User: I want to learn what makes a nanobody suit 50S ribosomal protein L7 from Acholeplasmataceae. The stretch modelled may be just one domain of that protein. Here are the sequences, with each chain numbered straight through from its first residue, not by an antibody scheme.
Target: MKRLKDTCSPLNLGLAYRAKKLVHGTENSLTAIKSKQATLVIIAADASANTIKKITDKAQFYQIDYLIGFETKILSKAIGKSNIKVVSLLDEGFKKMFI
Starting nanobody: DVQLVESGGGLVQPGGSLRLSCAASGRTVSDLATGWFRQAPGKAREFVVAILPSGTTLDAVSLEGRFTISRDNAKNTVYLQINSLRPEDTAVYYCASSRNPLVFISSGMPRLDYWGQGTLVTVSS

This is the structural model for those sequences.
Amino acid sequence: MKRLKDTCSPLNLGLAYRAKKLVHGTENSLTAIKSKQATLVIIAADASANTIKKITDKAQFYQIDYLIGFETKILSKAIGKSNIKVVSLLDEGFKKMFI
Amino acid sequence: DVQLVESGGGLVQPGGSLRLSCAASGRTVSDLATGWFRQAPGKAREFVVAILPSGTTLDAVSLEGRFTISRDNAKNTVYLQINSLRPEDTAVYYCASSRNPLVFISSGMPRLDYWGQGTLVTVSS
């Protein structure tokens, strides 16, 4: 059983965002999931049940790994935004920093 | 460390209902994300339902809402209510939990910190 890596940190989201290897928001994440560009979807633990279900249903269908964790405030601050409940990584290297 | 013990499995008739229990020790269950997973013979383990520390729940789309998770903090126990049982629900049901984010790997085993040994539910055909 593998655990989260020691580099599992919201700070790495900021790095991915500046490298243009992260999209944020529900609709952008759904697009990335459907095109299979997403390598890992991160959903805030305090996102609404509707948002969690919508994203996890699509990630399940398209076989994209996903993580439910961190809170909206932490995800948002990591990329310099507000009210961000979903982010999607677009790069395998950044995904490996989390899982 | 956290230990999880499932109970409540058994033989049931189609259309019936069953409640499974997951008794936790070592940590307060309200501090954990806890989920139920199942594995039918010859199949991969699949996600059923989960409850987050916040109390928010999520379920697998394919199971059509027949599975409900709840939590009793006083007993440090998480429950799975299974309604309208069907023969295809026959499986070993596992309780699993994590302090850290829940991680779901496509087509593979979910990555959670603690797992129970499972309880068998058999639905007669």
């Amino acid at each position: 059983m593998k655990r989260l890596k020691d580099t599992c940190s919201p700070l790495n989201l900021g790095l991915a965002y500046r490298a243009k290897k992260l999209v944020h928001g529900t609709e952008n994440s759904l697009t990335a999931i459907k095109s299979k560009q997403a390598t890992l979807v991160i959903i805030a633990a305090d996102a609404s049940a509707n948002t969690i279900k919508k994203i996890t249903d699509k990630a399940q269908f398209y076989q994209i790994d996903y993580l439910i964790g961190f809170e909206t405030k932490i995800l948002s601050k990591a990329i310099g935004k507000s009210n961000i409940k979903v982010v999607s990584l677009l790069d395998e290297g950044f995904k490996k920093m989390f899982i | 460390d956290v230990q999880l013990v499932e109970s409540g499995g058994g033989l049931v008739q189609p259309g019936g209902s069953l409640r499974l229990s997951c008794a936790a020790s070592g940590r307060t269950v309200s501090d954990l994300a806890t989920g139920w997973f199942r594995q039918a013979p010859g199949k991969a383990r699949e996600f059923v339902v989960a409850i987050l520390p916040s109390g928010t729940t999520l379920d697998a789309v394919s199971l059509e809402g027949r599975f409900t998770i709840s939590r009793d903090n006083a007993k440090n126990t998480v429950y799975l209510q299974i309604n309208s049982l069907r023969p295809e629900d026959t499986a070993v049901y596992y309780c699993a939990s994590s302090r850290n984010p829940l991680v779901f790997i496509s087509s593979g085993m979910p990555r959670l910190d603690y797992w129970g040994q499972g309880t068998l539910v058999t639905v007669s055909s």
How does the starting design sit?

Reply: Mostly on its CDR2, in the model. L52 and L58 rest against the target's I68, a strand residue, and T56 meets the target's A49. D59 forms a salt bridge with the target's K53, while V61, a framework residue, touches the target's D57. Everything here, poses and binding changes alike, comes from a structure prediction model scoring the interface, not from an experiment, so whether any of these designs really binds is unknown.

User: Take S106E, in CDR3. S106 only grazes the target's Q63 and D65. Is S106E a neutral change as far as binding goes?

Reply: No, it's predicted to be strongly beneficial, so E106 enters the baseline. The pose shifts: E106 lies against D65, F104 reaches the target's L40, and the backbone of S107 hydrogen-bonds to D65. T56 loses A49. An acid beside an acid should repel, so E106's own contact doesn't explain the gain; the resettled loop may.

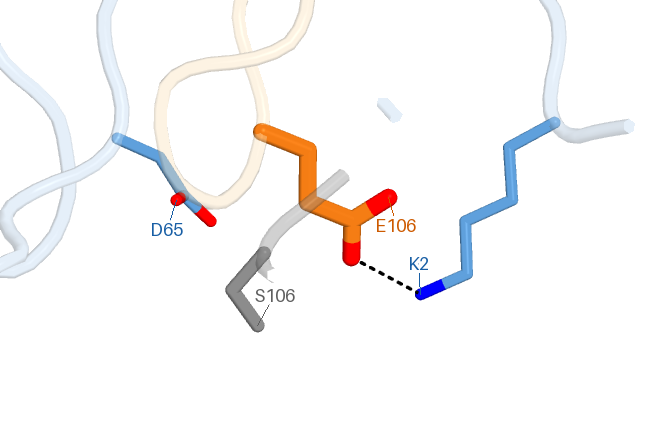
S106E beside the target's K2 and D65, with the old side chain in gray, the new one in orange and target residues in blue. These views use one predicted model apiece and draw its polar contacts as dashes; the text counts only contacts that most of the models share.

User: Now E106L on that baseline. E106 sits against D65 despite the matching charge. Would you keep the E106L mutant or drop it?

Reply: Drop it; predicted binding suffers badly. The model finds no placement for L106 that it trusts, so there are no new contacts to read. Removing a like-charge clash looks sensible on paper, and the structure doesn't say why it fails here.

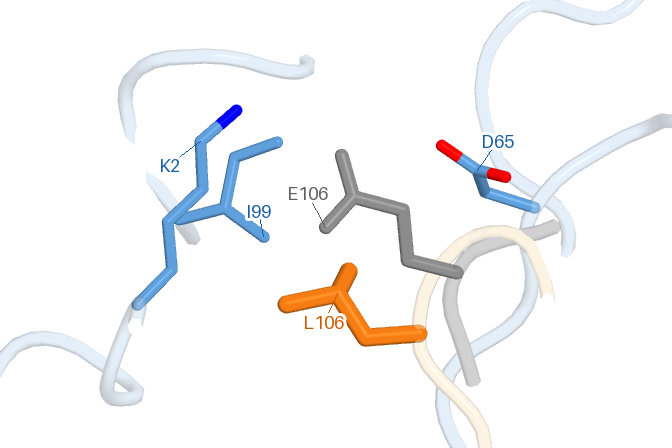
E106L near the target's K2, D65 and I99, with the mutant laid onto the earlier design's pose.

User: Next is a triple CDR3 mutant, R99F + F104W + R111L. R99 sits near the target's R3, another positive charge. F104 touches L4, L40, D65 and I99, and R111 only brushes M1 and K2. Is it true, as my colleague thinks, that this mutant binds more poorly than the baseline?

Reply: Yes, your colleague is right, by a wide margin in the prediction. F99 finds no steady contact, W104 moves to Y66, where it also makes a backbone hydrogen bond, and L111 rests on R3. The pose shifts, and L102 loses G69 and F70 while V103 loses its backbone hydrogen bond with I68. Those losses may explain the drop, but the three mutations can't be separated.

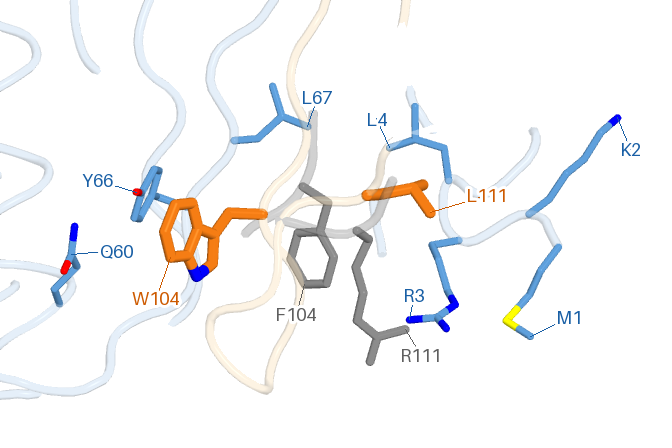
F104W and R111L from the triple mutant, with the target's M1, K2, R3, L4, Q60, Y66 and L67.

User: What happens to binding in D31R + V103I + I105L? D31, in CDR1, has no steady contact. In CDR3, V103 shares a backbone hydrogen bond with I68, and I105 does the same with Y66 while also resting on it.

Reply: It likely goes down, and by a lot. R31 still touches nothing steadily. I103 now meets L4, L67 and I99, and L105 meets D65, but both backbone hydrogen bonds are gone. The pose shifts, and L102 again leaves G69 and F70. CDR2 gains T56 on A49 and a D59 salt bridge with K53, though D59 also nears the like-charged D57. Losing the backbone pairing with the target's strand is a plausible cause, though not one that can be pinned on a single mutation.

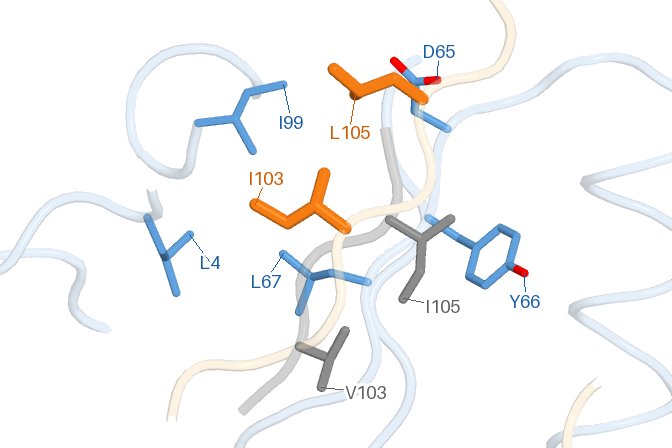
V103I and I105L with the target's L4, D65, Y66, L67 and I99, the old binder laid onto the new pose.

User: I'm tempted to drop S54T + I105K from the panel. S54, in CDR2, grazes A45, and I105 still pairs with Y66. Would that mean missing a better binder?

Reply: No, drop it; predicted binding declines sharply. T54 merely grazes A45 and D46. K105 settles against D65 and I99, giving up Y66, and in the shifted pose V103 loses I68 and L102 loses G69 and F70. T56 regains A49, and the backbones of D59 and V61 hydrogen-bond to Q60. Lysine has an opposite charge nearby in D65, but that probably doesn't repay the lost strand contacts.

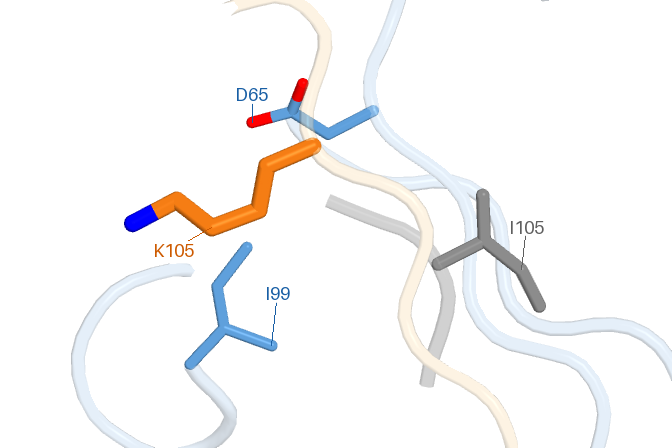
I105K near the target's D65 and I99, with the old binder laid onto the new pose.

User: Categorise V103F + I105V: affinity-enhancing, affinity-reducing or affinity-neutral. The old residues hold those backbone hydrogen bonds with I68 and Y66, and I105 also rests on Y66.

Reply: Affinity-enhancing, by prediction, and a plain gain. Both mutations join the baseline. F103 keeps the backbone hydrogen bond with I68 and now covers that residue too, while V105 keeps both of I105's contacts with Y66. F104 lets go of D65. The larger nonpolar surface on I68 is a likely contributor, but the pair was tried together, so neither takes sole credit.

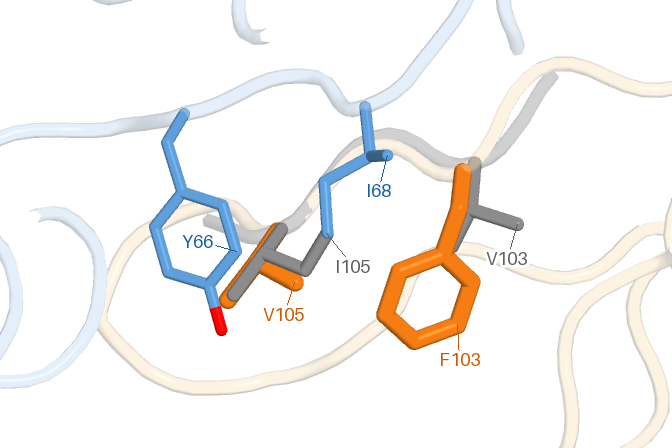
V103F and I105V alongside the target's Y66 and I68.

User: Is L58K + P101N + R111A a neutral change as far as binding goes? L58, in CDR2, skims I52, T56 and I68. In CDR3, P101 skims I68 and R111 skims M1 and K2.

Reply: No, it's detrimental, with a large predicted loss. None of the three new residues gets a dependable placement. Lysine puts a charge where leucine faced mostly nonpolar side chains, which may hurt, but the trial can't say which mutation matters.

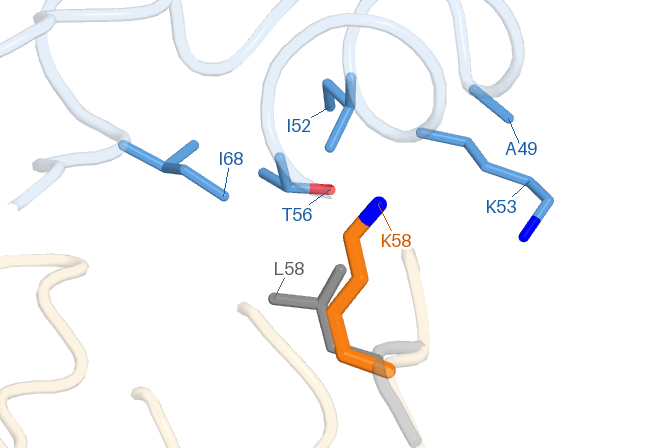
L58K and the target's A49, I52, K53, T56 and I68, with the mutant laid onto the earlier design's pose.

User: F103T is a single mutation. F103 covers I68 and shares a backbone hydrogen bond with it. Would you keep the F103T mutant or drop it?

Reply: Drop it; the model expects much weaker binding. It offers no reliable position for T103. With only one mutation in play, the loss belongs to this position. Threonine is smaller and more polar than phenylalanine, so it probably can't cover I68 as well.

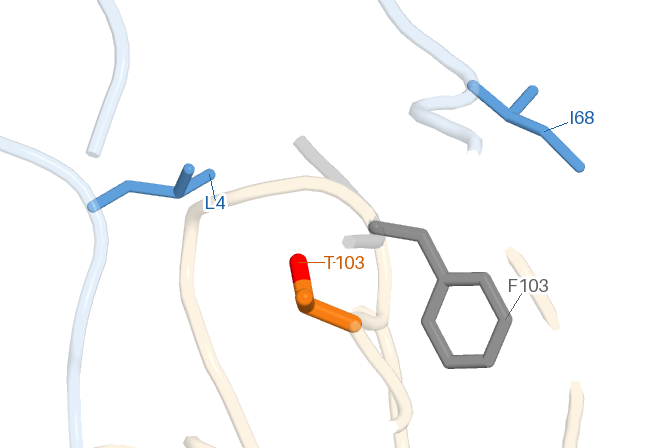
F103T near the target's L4 and I68, the mutant being laid onto the earlier design's pose.

User: Then F104I + E106L. F104 touches L4, L40 and I99, and E106 lies against the like-charged D65. Is it true, as my colleague thinks, that this mutant binds more poorly than the baseline?

Reply: No, binding is predicted to be comparable, so the baseline stays as it was. I104 touches L4 and L67, giving up L40 and I99, while L106 rests on D65 and I99. The contacts roughly trade off, with L106 taking up the I99 that F104 leaves, which may be why little changes.

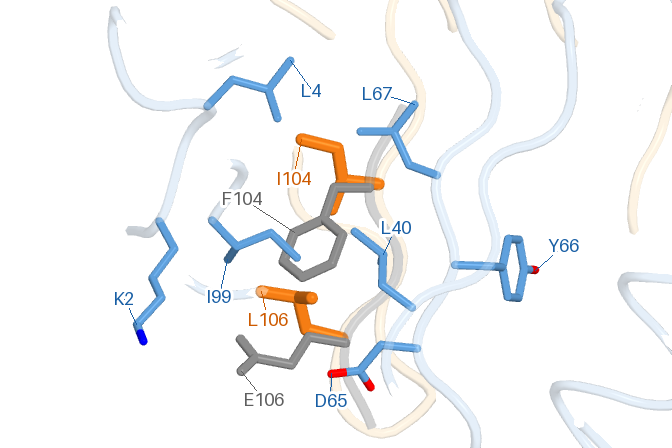
F104I and E106L among the target's K2, L4, L40, D65, Y66, L67 and I99.

User: What happens to binding in P101L + F103L + F104M? P101 skims I68, F103 covers and pairs with I68, and F104 touches L4, L40 and I99.

Reply: It likely goes down, and steeply. L101 grazes I68 and G69, L103 only grazes Y66, L67 and I68, and M104 sits on L67 and I99. L58 gains I68. F103's backbone hydrogen bond and its broad aromatic contact are both lost, a probable part of the problem, though three mutations changed at once.

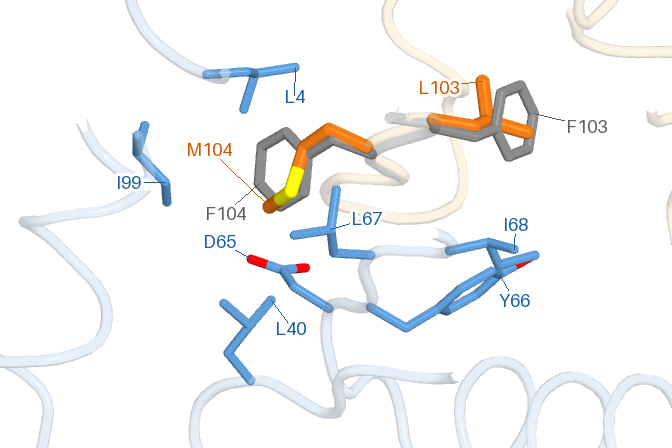
F103L and F104M with the target's L4, L40, D65, Y66, L67, I68 and I99.

User: I'm tempted to drop F103W + F104W. It replaces the same two phenylalanines, one on I68 and the other on L4, L40 and I99. Would that mean missing a better binder?

Reply: No, drop it; predicted binding falls a long way. Yet W103 keeps the I68 backbone hydrogen bond and touches both Y66 and I68, and W104 holds L4 and I99, swapping L40 for L67. The contacts therefore don't explain the loss. Tryptophan's extra bulk may strain the fit, but that is a guess.

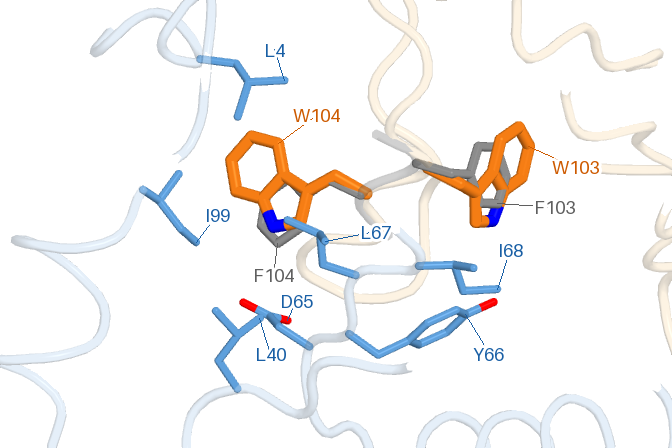
F103W and F104W with the target's L4, L40, D65, Y66, L67, I68 and I99.

User: Categorise L52Y + L102S + V105T: affinity-enhancing, affinity-reducing or affinity-neutral. L52, in CDR2, rests on I68. In CDR3, L102 touches L4, C8 and G69, and V105 rests on Y66 and pairs with its backbone.

Reply: Affinity-reducing, strongly so in the prediction. The model can't place any of the new side chains with confidence. All three swaps add a hydroxyl group where a purely nonpolar side chain had sat, which may weaken the contact, but the blame can't be divided.

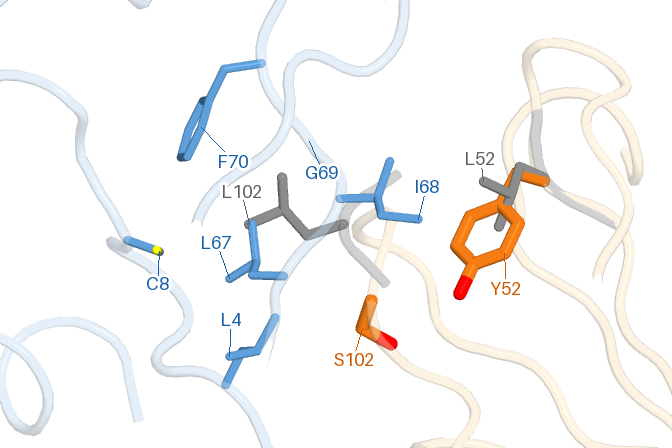
L52Y and L102S near the target's L4, C8, L67, I68, G69 and F70, with the mutant laid onto the earlier design's pose.

User: E106L alone again, this time with F103 and V105 in the baseline. E106 still lies against D65. Is it a neutral change as far as binding goes?

Reply: No, it's detrimental, and the predicted loss is large. L106 turns to Q60 and Y66, and the pose shifts. L58 gains I68 and the backbone of D59 hydrogen-bonds to Q60, but F103 comes off I68. Losing that nonpolar contact may outweigh the gains.

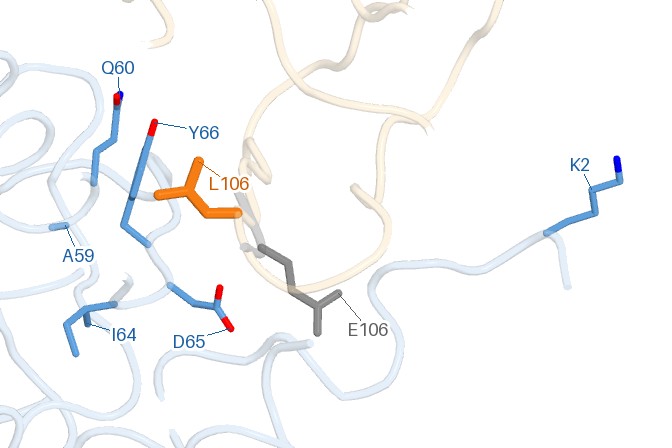
E106L near the target's K2, A59, Q60, I64, D65 and Y66.

User: Would you keep the V105Y mutant or drop it? V105 rests on Y66 and shares a backbone hydrogen bond with it.

Reply: Drop it; binding is predicted to suffer greatly. The model gives Y105 no settled position. Tyrosine is far bulkier than valine, so a lack of room beside Y66 is a reasonable inference.

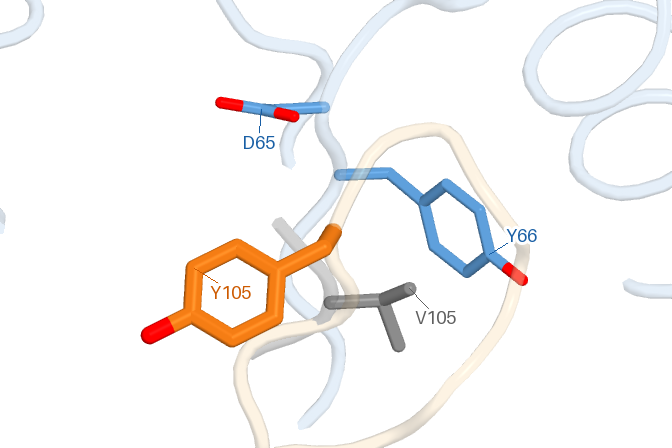
V105Y with the target's D65 and Y66.

User: V105I is gentler, and it restores the starting residue, now next to F103. V105 has the same Y66 contacts as before. Is it true, as my colleague thinks, that this mutant binds more poorly than the baseline?

Reply: Yes, your colleague is right; the predicted drop is large. I105 gets no trusted placement either. Isoleucine is only slightly larger than valine, so the fit may be tight once F103 is present. The result also shows that F103 does not work well here without V105.

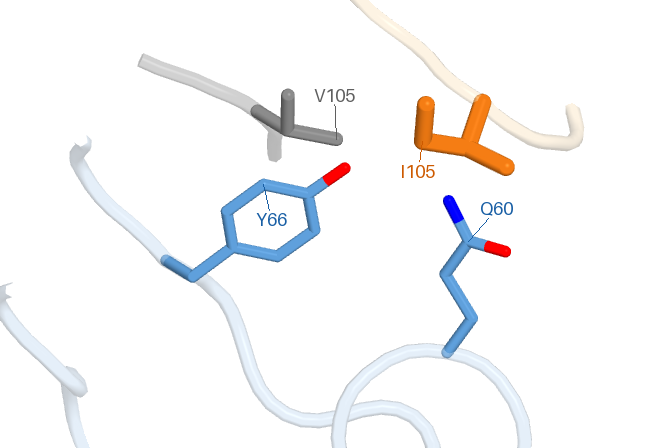
V105I near the target's Q60 and Y66, with the mutant laid onto the earlier design's pose.

User: What happens to binding in the L102Q mutant? L102 touches L4, C8 and G69.

Reply: It likely goes down, by a large amount. Q102 has no confident position in the model. Glutamine is close to leucine in size but polar, so polarity is the likelier fault beside nonpolar neighbours such as L4.

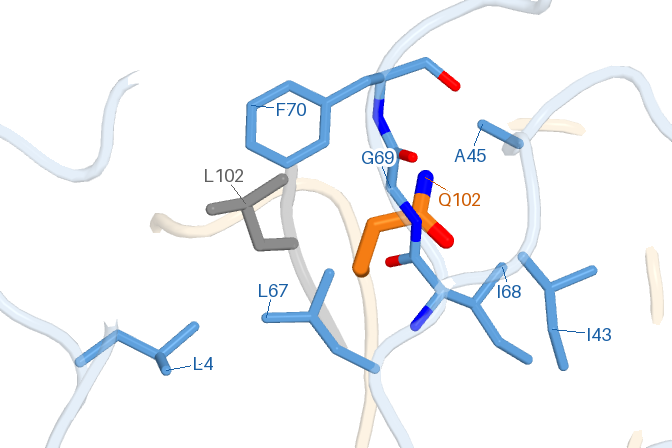
L102Q with the target's L4, I43, A45, L67, I68, G69 and F70, the mutant laid onto the earlier design's pose.

User: I'm tempted to drop F104L + E106L + S107G. F104 touches L4, L40 and I99, E106 lies against D65, and the backbone of S107 hydrogen-bonds to D65. Would that mean missing a better binder?

Reply: Yes, keep it; it is predicted to bind better, a plain gain, and all three mutations enter the baseline. L104 rests on R3, L4 and L67, L106 reaches K2, D65 and I99, and G107 keeps the backbone hydrogen bond to D65. Replacing an acid beside D65 with a nonpolar side chain that reaches I99 may help. Since E106L fails alone, its partners seem to matter, but which one is unresolved.

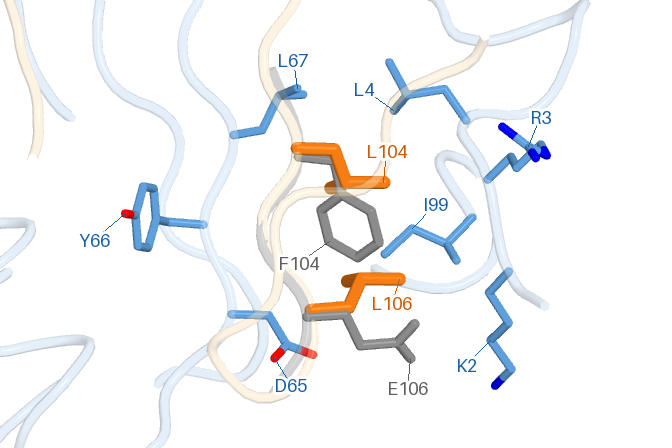
F104L and E106L among the target's K2, R3, L4, D65, Y66, L67 and I99.

User: Categorise S54D + L102D + L106V: affinity-enhancing, affinity-reducing or affinity-neutral. S54 grazes A45, L102 now touches L4, G69 and F70, and L106 touches K2, D65 and I99.

Reply: Affinity-reducing, a plain predicted loss. D54 still only grazes A45, D102 merely skims L67, I68, G69 and F70, and V106 keeps D65 alone. T56 gains A49 and F103 gains Y66, but R99 loses a salt bridge with D6 and L104 loses L4. A charged residue in place of L102 probably suits this nonpolar patch poorly, though the three mutations aren't separated.

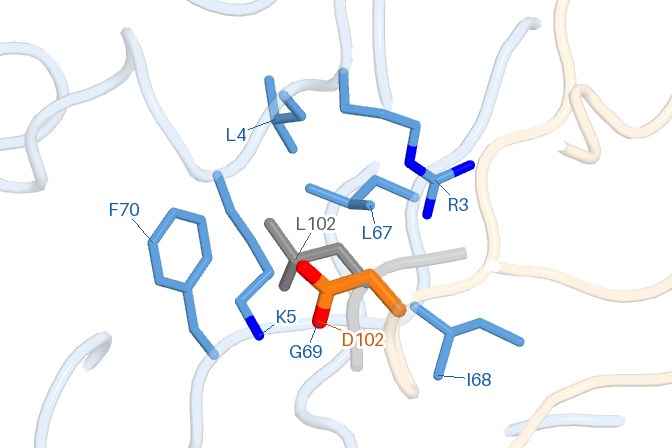
L102D with the target's R3, L4, K5, L67, I68, G69 and F70.

User: So which design comes out on top, and how does it differ from the start?

Reply: The baseline carrying F104L + E106L + S107G. Against the starting sequence it has V103F, F104L, I105V, S106L and S107G, and its predicted binding is far better.
Final nanobody: DVQLVESGGGLVQPGGSLRLSCAASGRTVSDLATGWFRQAPGKAREFVVAILPSGTTLDAVSLEGRFTISRDNAKNTVYLQINSLRPEDTAVYYCASSRNPLFLVLGGMPRLDYWGQGTLVTVSS

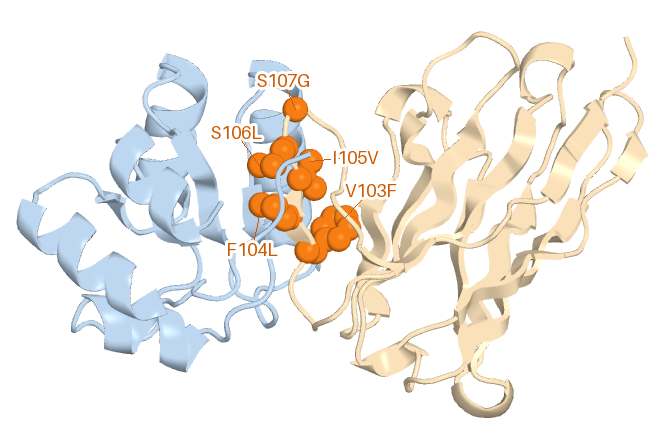
The whole final complex, target in pale blue and nanobody in pale orange, with the side chains that differ from the start as orange spheres.

User: What does this target want from a binder?

Reply: The predictions favor a CDR3 that runs along the target's Y66 to I68 strand, with nonpolar side chains and intact backbone hydrogen bonds.

Position 103 favors phenylalanine, which covers I68. Threonine fails there alone, and leucine and tryptophan fail in combinations. Position 105 favors valine against Y66; with F103 present, both isoleucine and tyrosine fail alone, so avoid added bulk. Position 102 favors leucine, near L4, G69 and F70. Glutamine fails alone, and serine and aspartate appear only in losing combinations, so avoid polar or charged groups.

Positions 104 and 106 are best designed together. Leucine at both, with G107, gives the best result, while L106 alone fails twice. Tryptophan at 104 appears only in losing combinations. Position 107 seems to matter for its backbone hydrogen bond to D65, which serine and glycine both make.

Around this core, charge pairing looks useful: R99 with D6, and D113 with R3. In CDR2, a nonpolar L52 resting on I68 is worth keeping, though its only replacement came alongside other mutations. All of this is what the model favors, and only an experiment could show whether the nanobody binds.